Student: Which surface of the target, a DUF2288 domain-containing protein from Pseudomonadota, does this nanobody cover?

Target: MTNPKEILRAKVNLETAQMQWREMQRYFASGAAIFVAPELDLVETAYQMSEDNAPLISQWMAAGQFGKVTDEQAQVWWDADAVLWAVVVSPWVLVQPAGDDN

Starting nanobody: QVQLQESGGGLVEAGGSLRLSCLGSGLISSFRSVGWFRQAPGKEREFVASIMTRSGSTNYADSVKGRFTISRDNAKNTVYLQMSSLKPEDTAVYYCAGLTYGLELVWGQGTQVTVSS

This is the structural model for those sequences.
Amino acid sequence: MTNPKEILRAKVNLETAQMQWREMQRYFASGAAIFVAPELDLVETAYQMSEDNAPLISQWMAAGQFGKVTDEQAQVWWDADAVLWAVVVSPWVLVQPAGDDN
Amino acid sequence: QVQLQESGGGLVEAGGSLRLSCLGSGLISSFRSVGWFRQAPGKEREFVASIMTRSGSTNYADSVKGRFTISRDNAKNTVYLQMSSLKPEDTAVYYCAGLTYGLELVWGQGTQVTVSS
Repeated sequence: MTNPKEILRAKVNLETAQMQWREMQRYFASGAAIFVAPELDLVETAYQMSEDNAPLISQWMAAGQFGKVTDEQAQVWWDADAVLWAVVVSPWVLVQPAGDDN
Repeated sequence: QVQLQESGGGLVEAGGSLRLSCLGSGLISSFRSVGWFRQAPGKEREFVASIMTRSGSTNYADSVKGRFTISRDNAKNTVYLQMSSLKPEDTAVYYCAGLTYGLELVWGQGTQVTVSS
């Protein structure tokens, strides 16, 4: 018997990867790149977004923990040739800064 | 559809090492990503590690970072999980899983890893 929540989390984990910011410009240009603050769990965030949990998403947005990548942040990441954790939650891509010990 | 088969499980002392293998019945590159999950008795199946088949990008659960390494050998059509510094809490059935480009999950049958103190 397969738990639907476990299946979704497994898919999110298998879709999560480090990617270079410079390779994600089509998502940024279309407004589909979403910042996820380092203190949030990227997999849990992607899961809740795929479940359409609007109240929780609104809380994160109000706290500045979730939202469209700004032009300023995009430029910083571009100049640094940044590598980010990324996961696609169609049509969005969620991106989170990668740590040194990954 | 490509099927996955795990091997390499067994009994190992704490602090020891073990390498798990995940072999595909067809090309592993037909999956978008391949990874390892584990399930201890009475617990939910949890993510361990994954590798993107085209880019080679890897991802690890916090509990195994620095101790486990996932890798792929194209010539042998196999994904490996090298486990080091094993702890009793690593005891579980380990499953290989593949995510297809159609976003379907394919699971292996599992292999038991037991870490004794």

Tutor: It covers a helix near the N-terminus and neighbouring strands. The target's Leu14 sits centrally, against the binder's Ser33, Phe37 and Leu99, with Lys11, Asn13, Glu15 and Trp85 around it. Numbering is sequential along each chain, without an antibody scheme. All structures and binding effects here are computed, not measured in a laboratory.

Student: The first candidate carries S33I, in the binder's CDR1. How does it fare?

Tutor: Predicted binding is far weaker. Ser33 rests against the target's Leu14 and hydrogen-bonds to its backbone. Isoleucine is bulkier and lacks a hydroxyl, which may be why the candidate has no reliable placement.

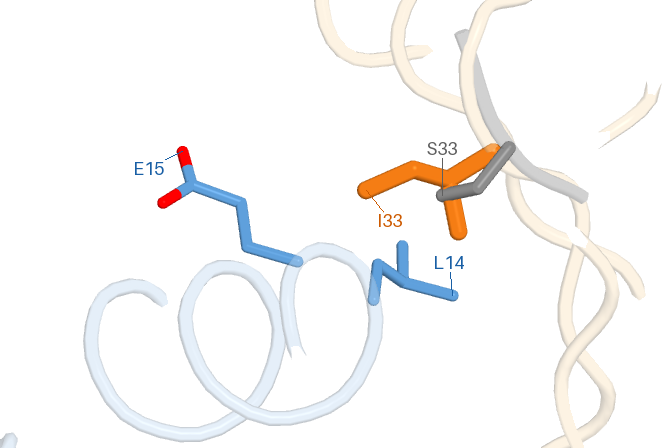
S33I overlaid on the earlier pose near Leu14 and Glu15, with the old side chain gray, the new one orange and target residues blue. In every panel, a dashed line is a polar contact in that particular model; a bond that most other predictions lack is treated as absent in the text.

Student: What about T58A, in CDR2?

Tutor: It is inferior by the score. Thr58 only grazes the target's Trp85, and the candidate's pose is uncertain, so contacts explain little.

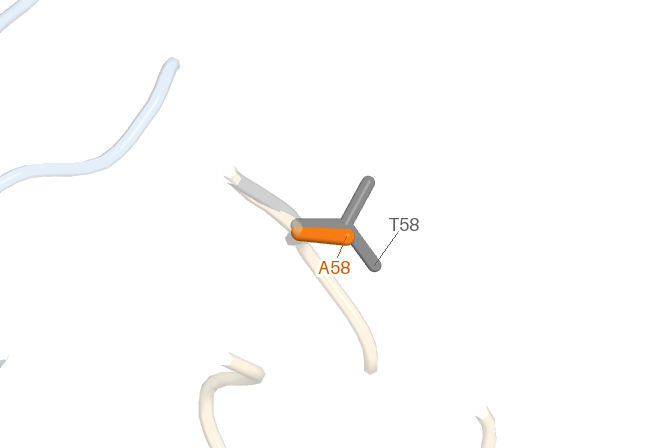
T58A overlaid on the earlier pose, with no target residue close enough to draw.

Student: And S50D/L99R/L105G?

Tutor: This is expected to be a much weaker binder, with no dependable pose. In CDR3, Leu99 meets the target's Leu14 and Glu15, and Leu105 meets Ile7 and Lys11. Both leucines go, while CDR2 gains a charge where Ser50 skims Asn13, Leu14 and Thr16. Any of these could matter.

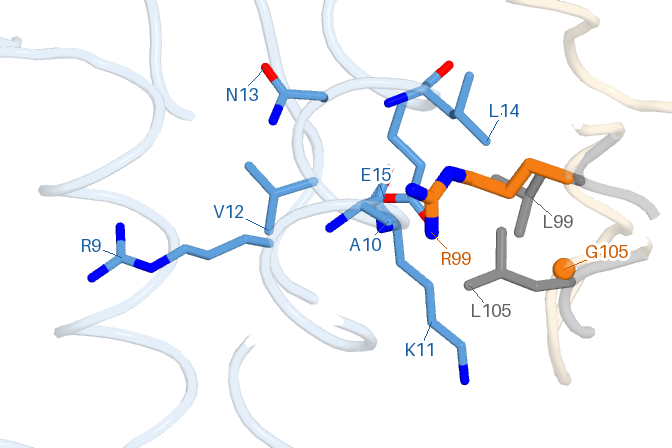
L99R and L105G overlaid on the earlier pose, beside target residues Arg9 through Glu15.

Student: What does S57G do in CDR2?

Tutor: It is predicted to bind more weakly, and its placement is unclear. Ser57 hydrogen-bonds to the backbone of the target's Gln18. Glycine removes the hydroxyl and may loosen the loop.

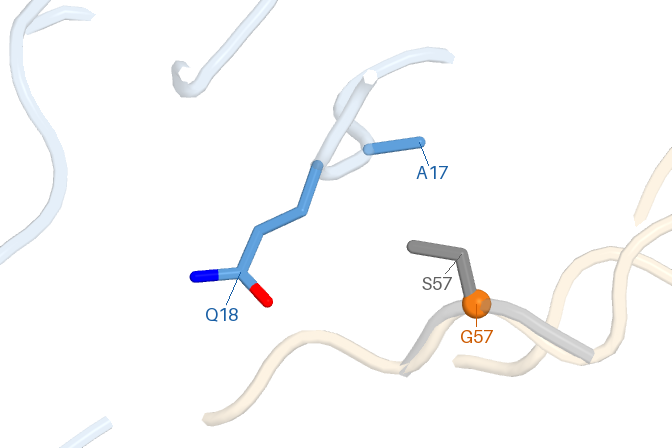
S57G overlaid on the earlier pose near the target's Ala17 and Gln18.

Student: How about L105W?

Tutor: It is far inferior by the score. Leu105 lies against the target's Ile7 and Lys11, whose long side chain offers a nonpolar surface. Tryptophan may be too large there, though no trustworthy pose confirms that.

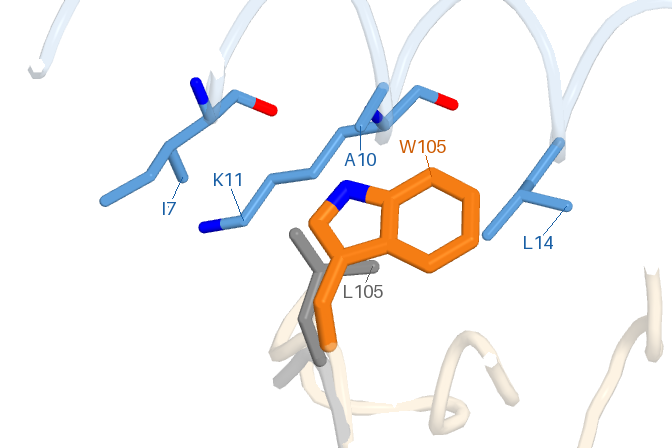
L105W overlaid on the earlier pose near the target's Ile7, Ala10, Lys11 and Leu14.

Student: Next comes R32L/G35R/N59D.

Tutor: Predicted binding is weaker, and the pose is unresolved. In CDR1, Arg32 has no steady partner and Gly35 brushes the target's Leu14, while CDR2's Asn59 leans on Trp85. Arginine might crowd Leu14, but the effects cannot be separated.

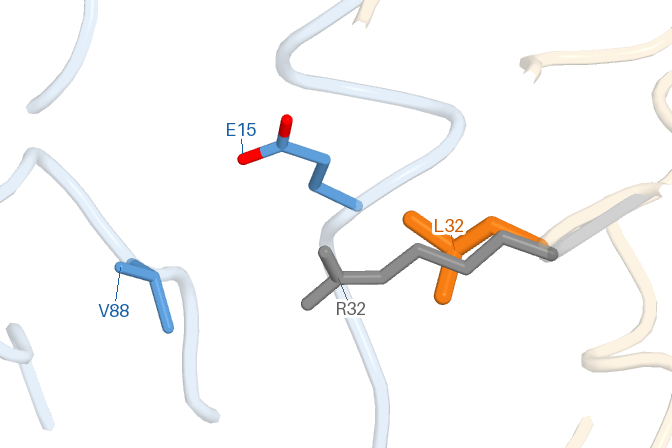
R32L overlaid on the earlier pose near the target's Glu15 and Val88.

Student: And R32K?

Tutor: That is predicted to bind more tightly and becomes the running best. Lys32 forms a salt bridge with the target's Glu15, where arginine makes no steady contact. Both are positive, so the advantage presumably lies in lysine's reach and shape.

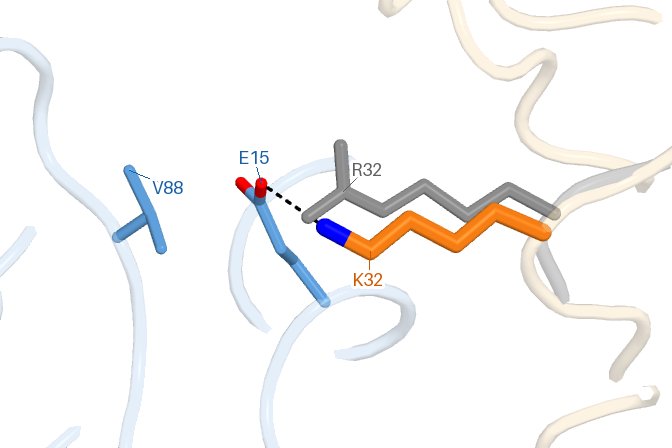
R32K with the target's Glu15 and Val88.

Student: What happens when M52Y is added in CDR2?

Tutor: It is expected to be a weaker binder than the running best. Like methionine, Tyr52 contacts the target's Glu15 and Ala17, and it adds a hydrogen bond to the Glu15 backbone. However, the binder's Ser33 loses its packing against Leu14, which may outweigh that gain.

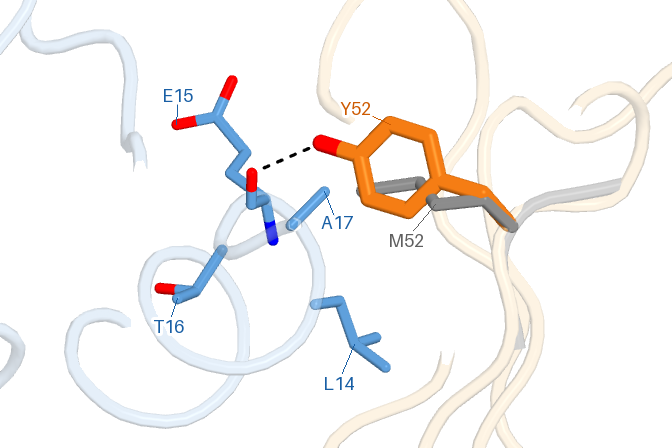
M52Y beside target residues Leu14 through Ala17.

Student: And G98D, in CDR3?

Tutor: Predicted binding is much weaker, with no reliable pose. Gly98 lightly touches the target's Leu14. Aspartate adds bulk and charge near that nonpolar side chain, plausibly a poor match.

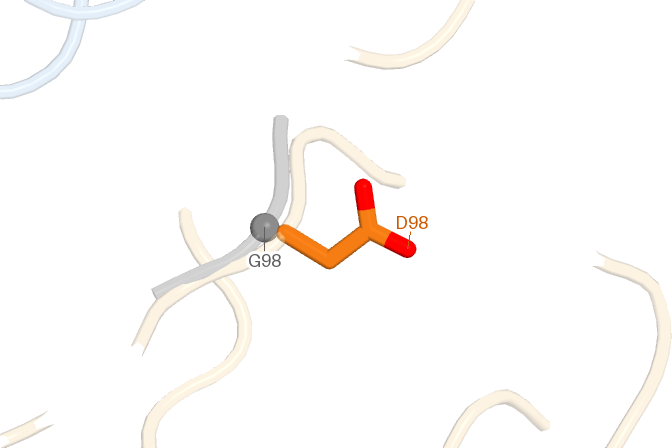
G98D overlaid on the earlier pose, with no target residue close enough to draw.

Student: Where does N59K land?

Tutor: It is superior by the score, and joins R32K in the running best. Lys59 keeps asparagine's contact with the target's Trp85, adds one with Thr16 and hydrogen-bonds to Asn13. A long carbon chain ending in an amine seems to serve both packing and bonding.

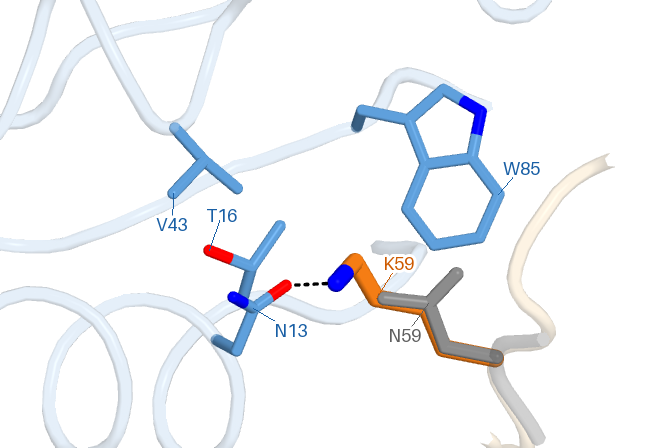
N59K with the target's Asn13, Thr16, Val43 and Trp85.

Student: What about S57W?

Tutor: It is predicted to bind far more weakly. In the running best, Ser57 only skims the target's Ala17 and Gln18. Trp57 presses against Gln18, and Lys59 gains a hydrogen bond to the Asn13 backbone, so the contacts do not explain this result.

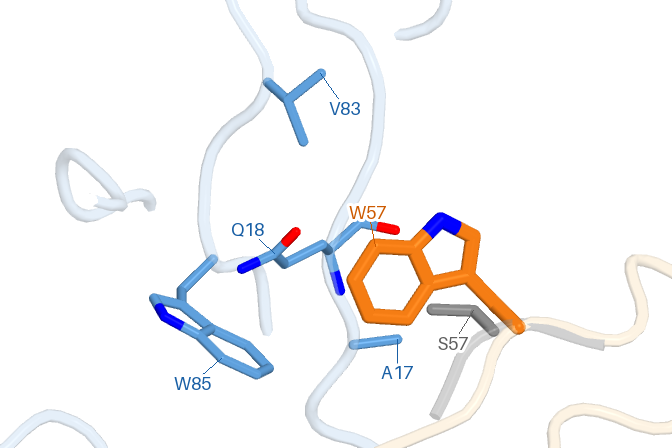
S57W with the target's Ala17, Gln18, Val83 and Trp85.

Student: And V34Y/K59Y/L105I?

Tutor: This candidate is greatly inferior by the score and cannot be placed with confidence. It enlarges CDR1's Val34, which grazes the target's Leu14, removes the lysine that bonds to Asn13, and reshapes the leucine against Ile7 and Lys11. No single mutation can be blamed.

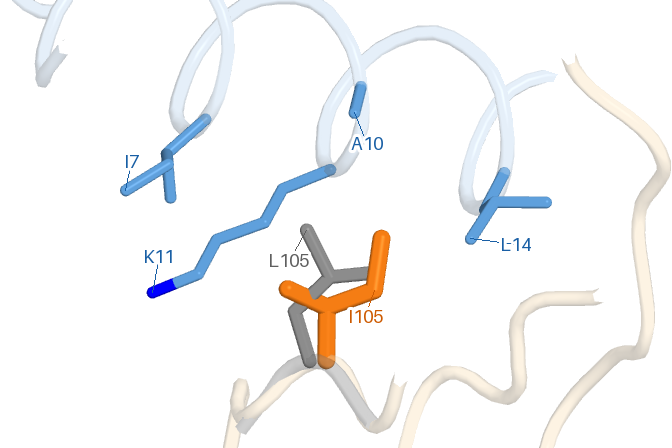
L105I overlaid on the earlier pose near the target's Ile7, Ala10, Lys11 and Leu14.

Student: How does M52Y/R54S/L103D compare?

Tutor: It is expected to be a stronger binder, and all three mutations enter the running best. Tyr52 keeps methionine's contacts with the target's Glu15 and Ala17, and position 54 has no steady partner before or after. In CDR3, Asp103 retains the backbone hydrogen bond to Lys11, though its negative charge lies near Glu15. Lys32 now also nestles against Glu15, and Lys59 against Asn13. Since M52Y alone is inferior by the score on an earlier background, context seems to matter.

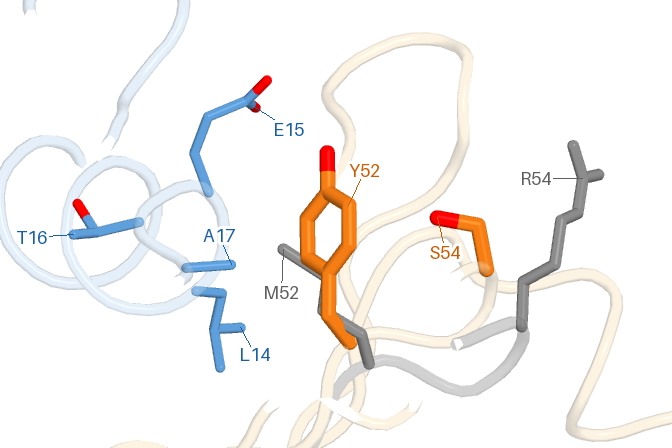
M52Y and R54S with target residues Leu14 through Ala17.

Student: Then G35A/Y52F?

Tutor: Predicted binding is far weaker, and the pose is doubtful. Alanine adds a methyl where Gly35 brushes the target's Leu14, and phenylalanine drops the hydroxyl from the ring against Glu15 and Ala17. Either small change could be responsible.

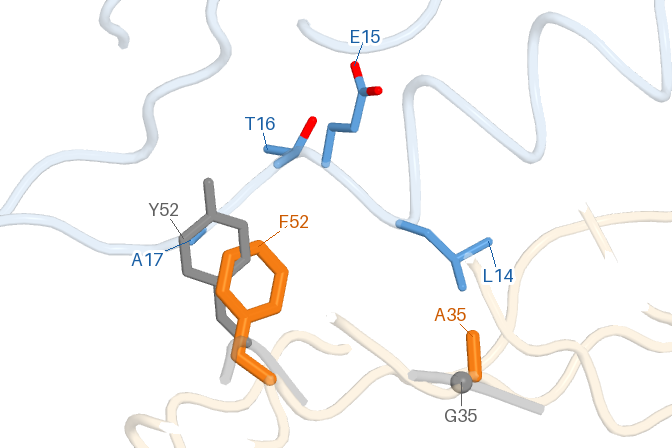
Y52F and G35A with target residues Leu14 through Ala17.

Student: What does L99G do?

Tutor: It is predicted to bind much more weakly. Leu99 lies against the target's Lys11, Leu14 and Glu15, whereas glycine just grazes Leu14. The Lys32 salt bridge, Lys59's packing against Asn13 and Asp103's bond to Lys11 also disappear. New contacts from Tyr52 to Glu15, Gly102 to Lys11 and Leu105 to Ala10 apparently cannot compensate, suggesting that Leu99 steadies the wider interface.

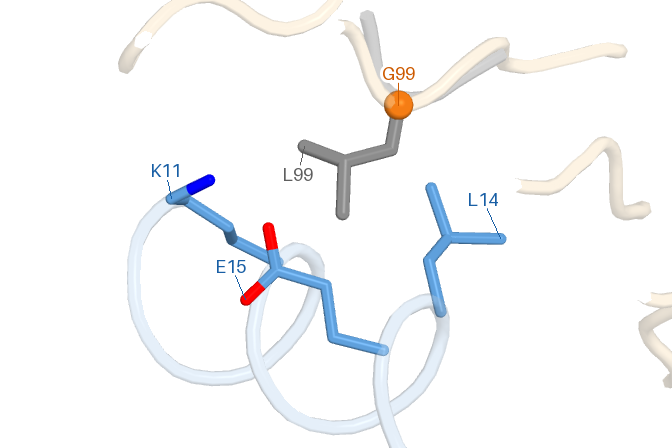
L99G with the target's Lys11, Leu14 and Glu15.

Student: And S50K?

Tutor: The score rates it far inferior, and its placement is uncertain. Ser50 lightly touches the target's Asn13, Leu14 and Thr16. A long, charged side chain may not fit that space.

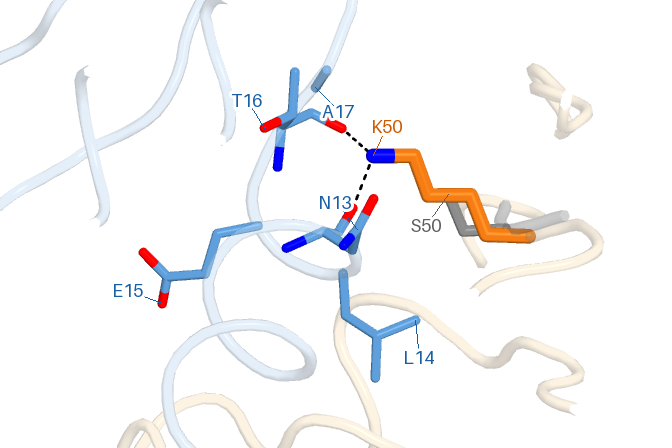
S50K beside target residues Asn13 through Ala17.

Student: How about K59L?

Tutor: It is expected to be a weaker binder. Leucine still meets the target's Thr16 and Trp85, but gives up both packing and hydrogen bonding with Asn13. Elsewhere, the binder's Ser57 gains contact with Ala17 and its Arg45 loses Met1. Lysine's polar tip thus seems to matter.

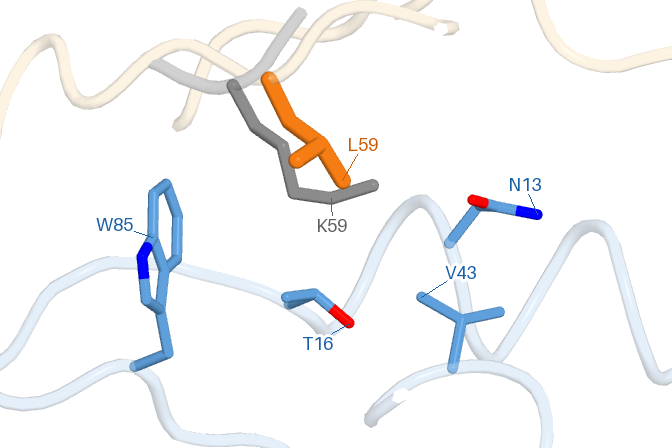
K59L with the target's Asn13, Thr16, Val43 and Trp85.

Student: What about T53W/S55T, in CDR2?

Tutor: Predicted binding is stronger, so both join the running best. Position 53 has no steady target contact with either side chain, and position 55 only brushes the target's Gln18 in both. The contacts leave the gain unexplained, although altered loop shape is possible.

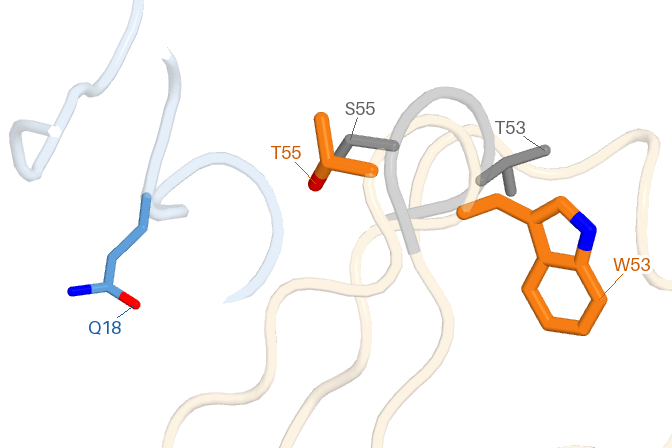
S55T and T53W with the target's Gln18.

Student: And Y52W/D103E/L105R?

Tutor: That is predicted to bind far more weakly, with no dependable pose. It enlarges Tyr52, now against the target's Ala17 and Met19, and lengthens the acidic residue near Glu15. It also swaps Leu105 for a positive charge beside Ile7 and the positive Lys11. Crowding or repulsion could contribute, but the mutations are not isolated.

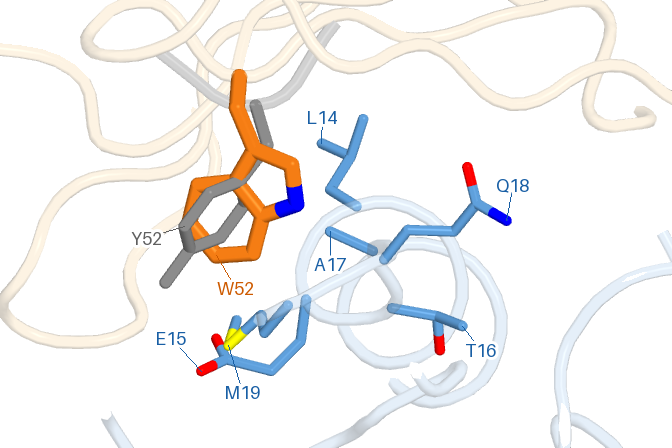
Y52W overlaid on the earlier pose, beside target residues Leu14 through Met19.

Student: Which design is best overall?

Tutor: The one carrying R32K/M52Y/T53W/R54S/S55T/N59K/L103D. It is expected to be a far stronger binder than the start, and its interface is modelled with confidence.

Final nanobody: QVQLQESGGGLVEAGGSLRLSCLGSGLISSFKSVGWFRQAPGKEREFVASIYWSTGSTKYADSVKGRFTISRDNAKNTVYLQMSSLKPEDTAVYYCAGLTYGDELVWGQGTQVTVSS

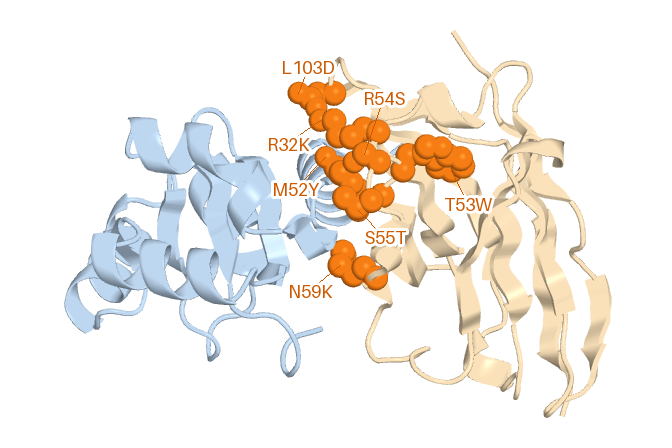
The whole final complex, with the target pale blue, the binder pale orange and side chains differing from the start as orange spheres.

Student: So what does this target want from a binder?

Tutor: The predictions favor nonpolar cover over its helix: the binder's Leu99 on Leu14, and Leu105 on Ile7 and Lys11. Framework residues Phe37, Phe47 and Trp107 also contact that helix, but remain untested. Around this patch, the predictions favor Lys32 pairing with the target's Glu15, and Lys59 bonding to Asn13 while lying along Thr16 and Trp85. Serines suit positions 33 and 57, beside the backbones of Leu14 and Gln18. Tyr52 covers Ala17 and Met19, but is supported only in combination.

They argue against bulk at binder positions 33, 57 and 105, large or charged side chains at 50 and 98, and trimming Leu99 or Thr58. Keeping Gly35 looks prudent, though it never changes alone. An extra contact is no guarantee of tighter predicted binding, especially when it disturbs the fit around the target's Leu14.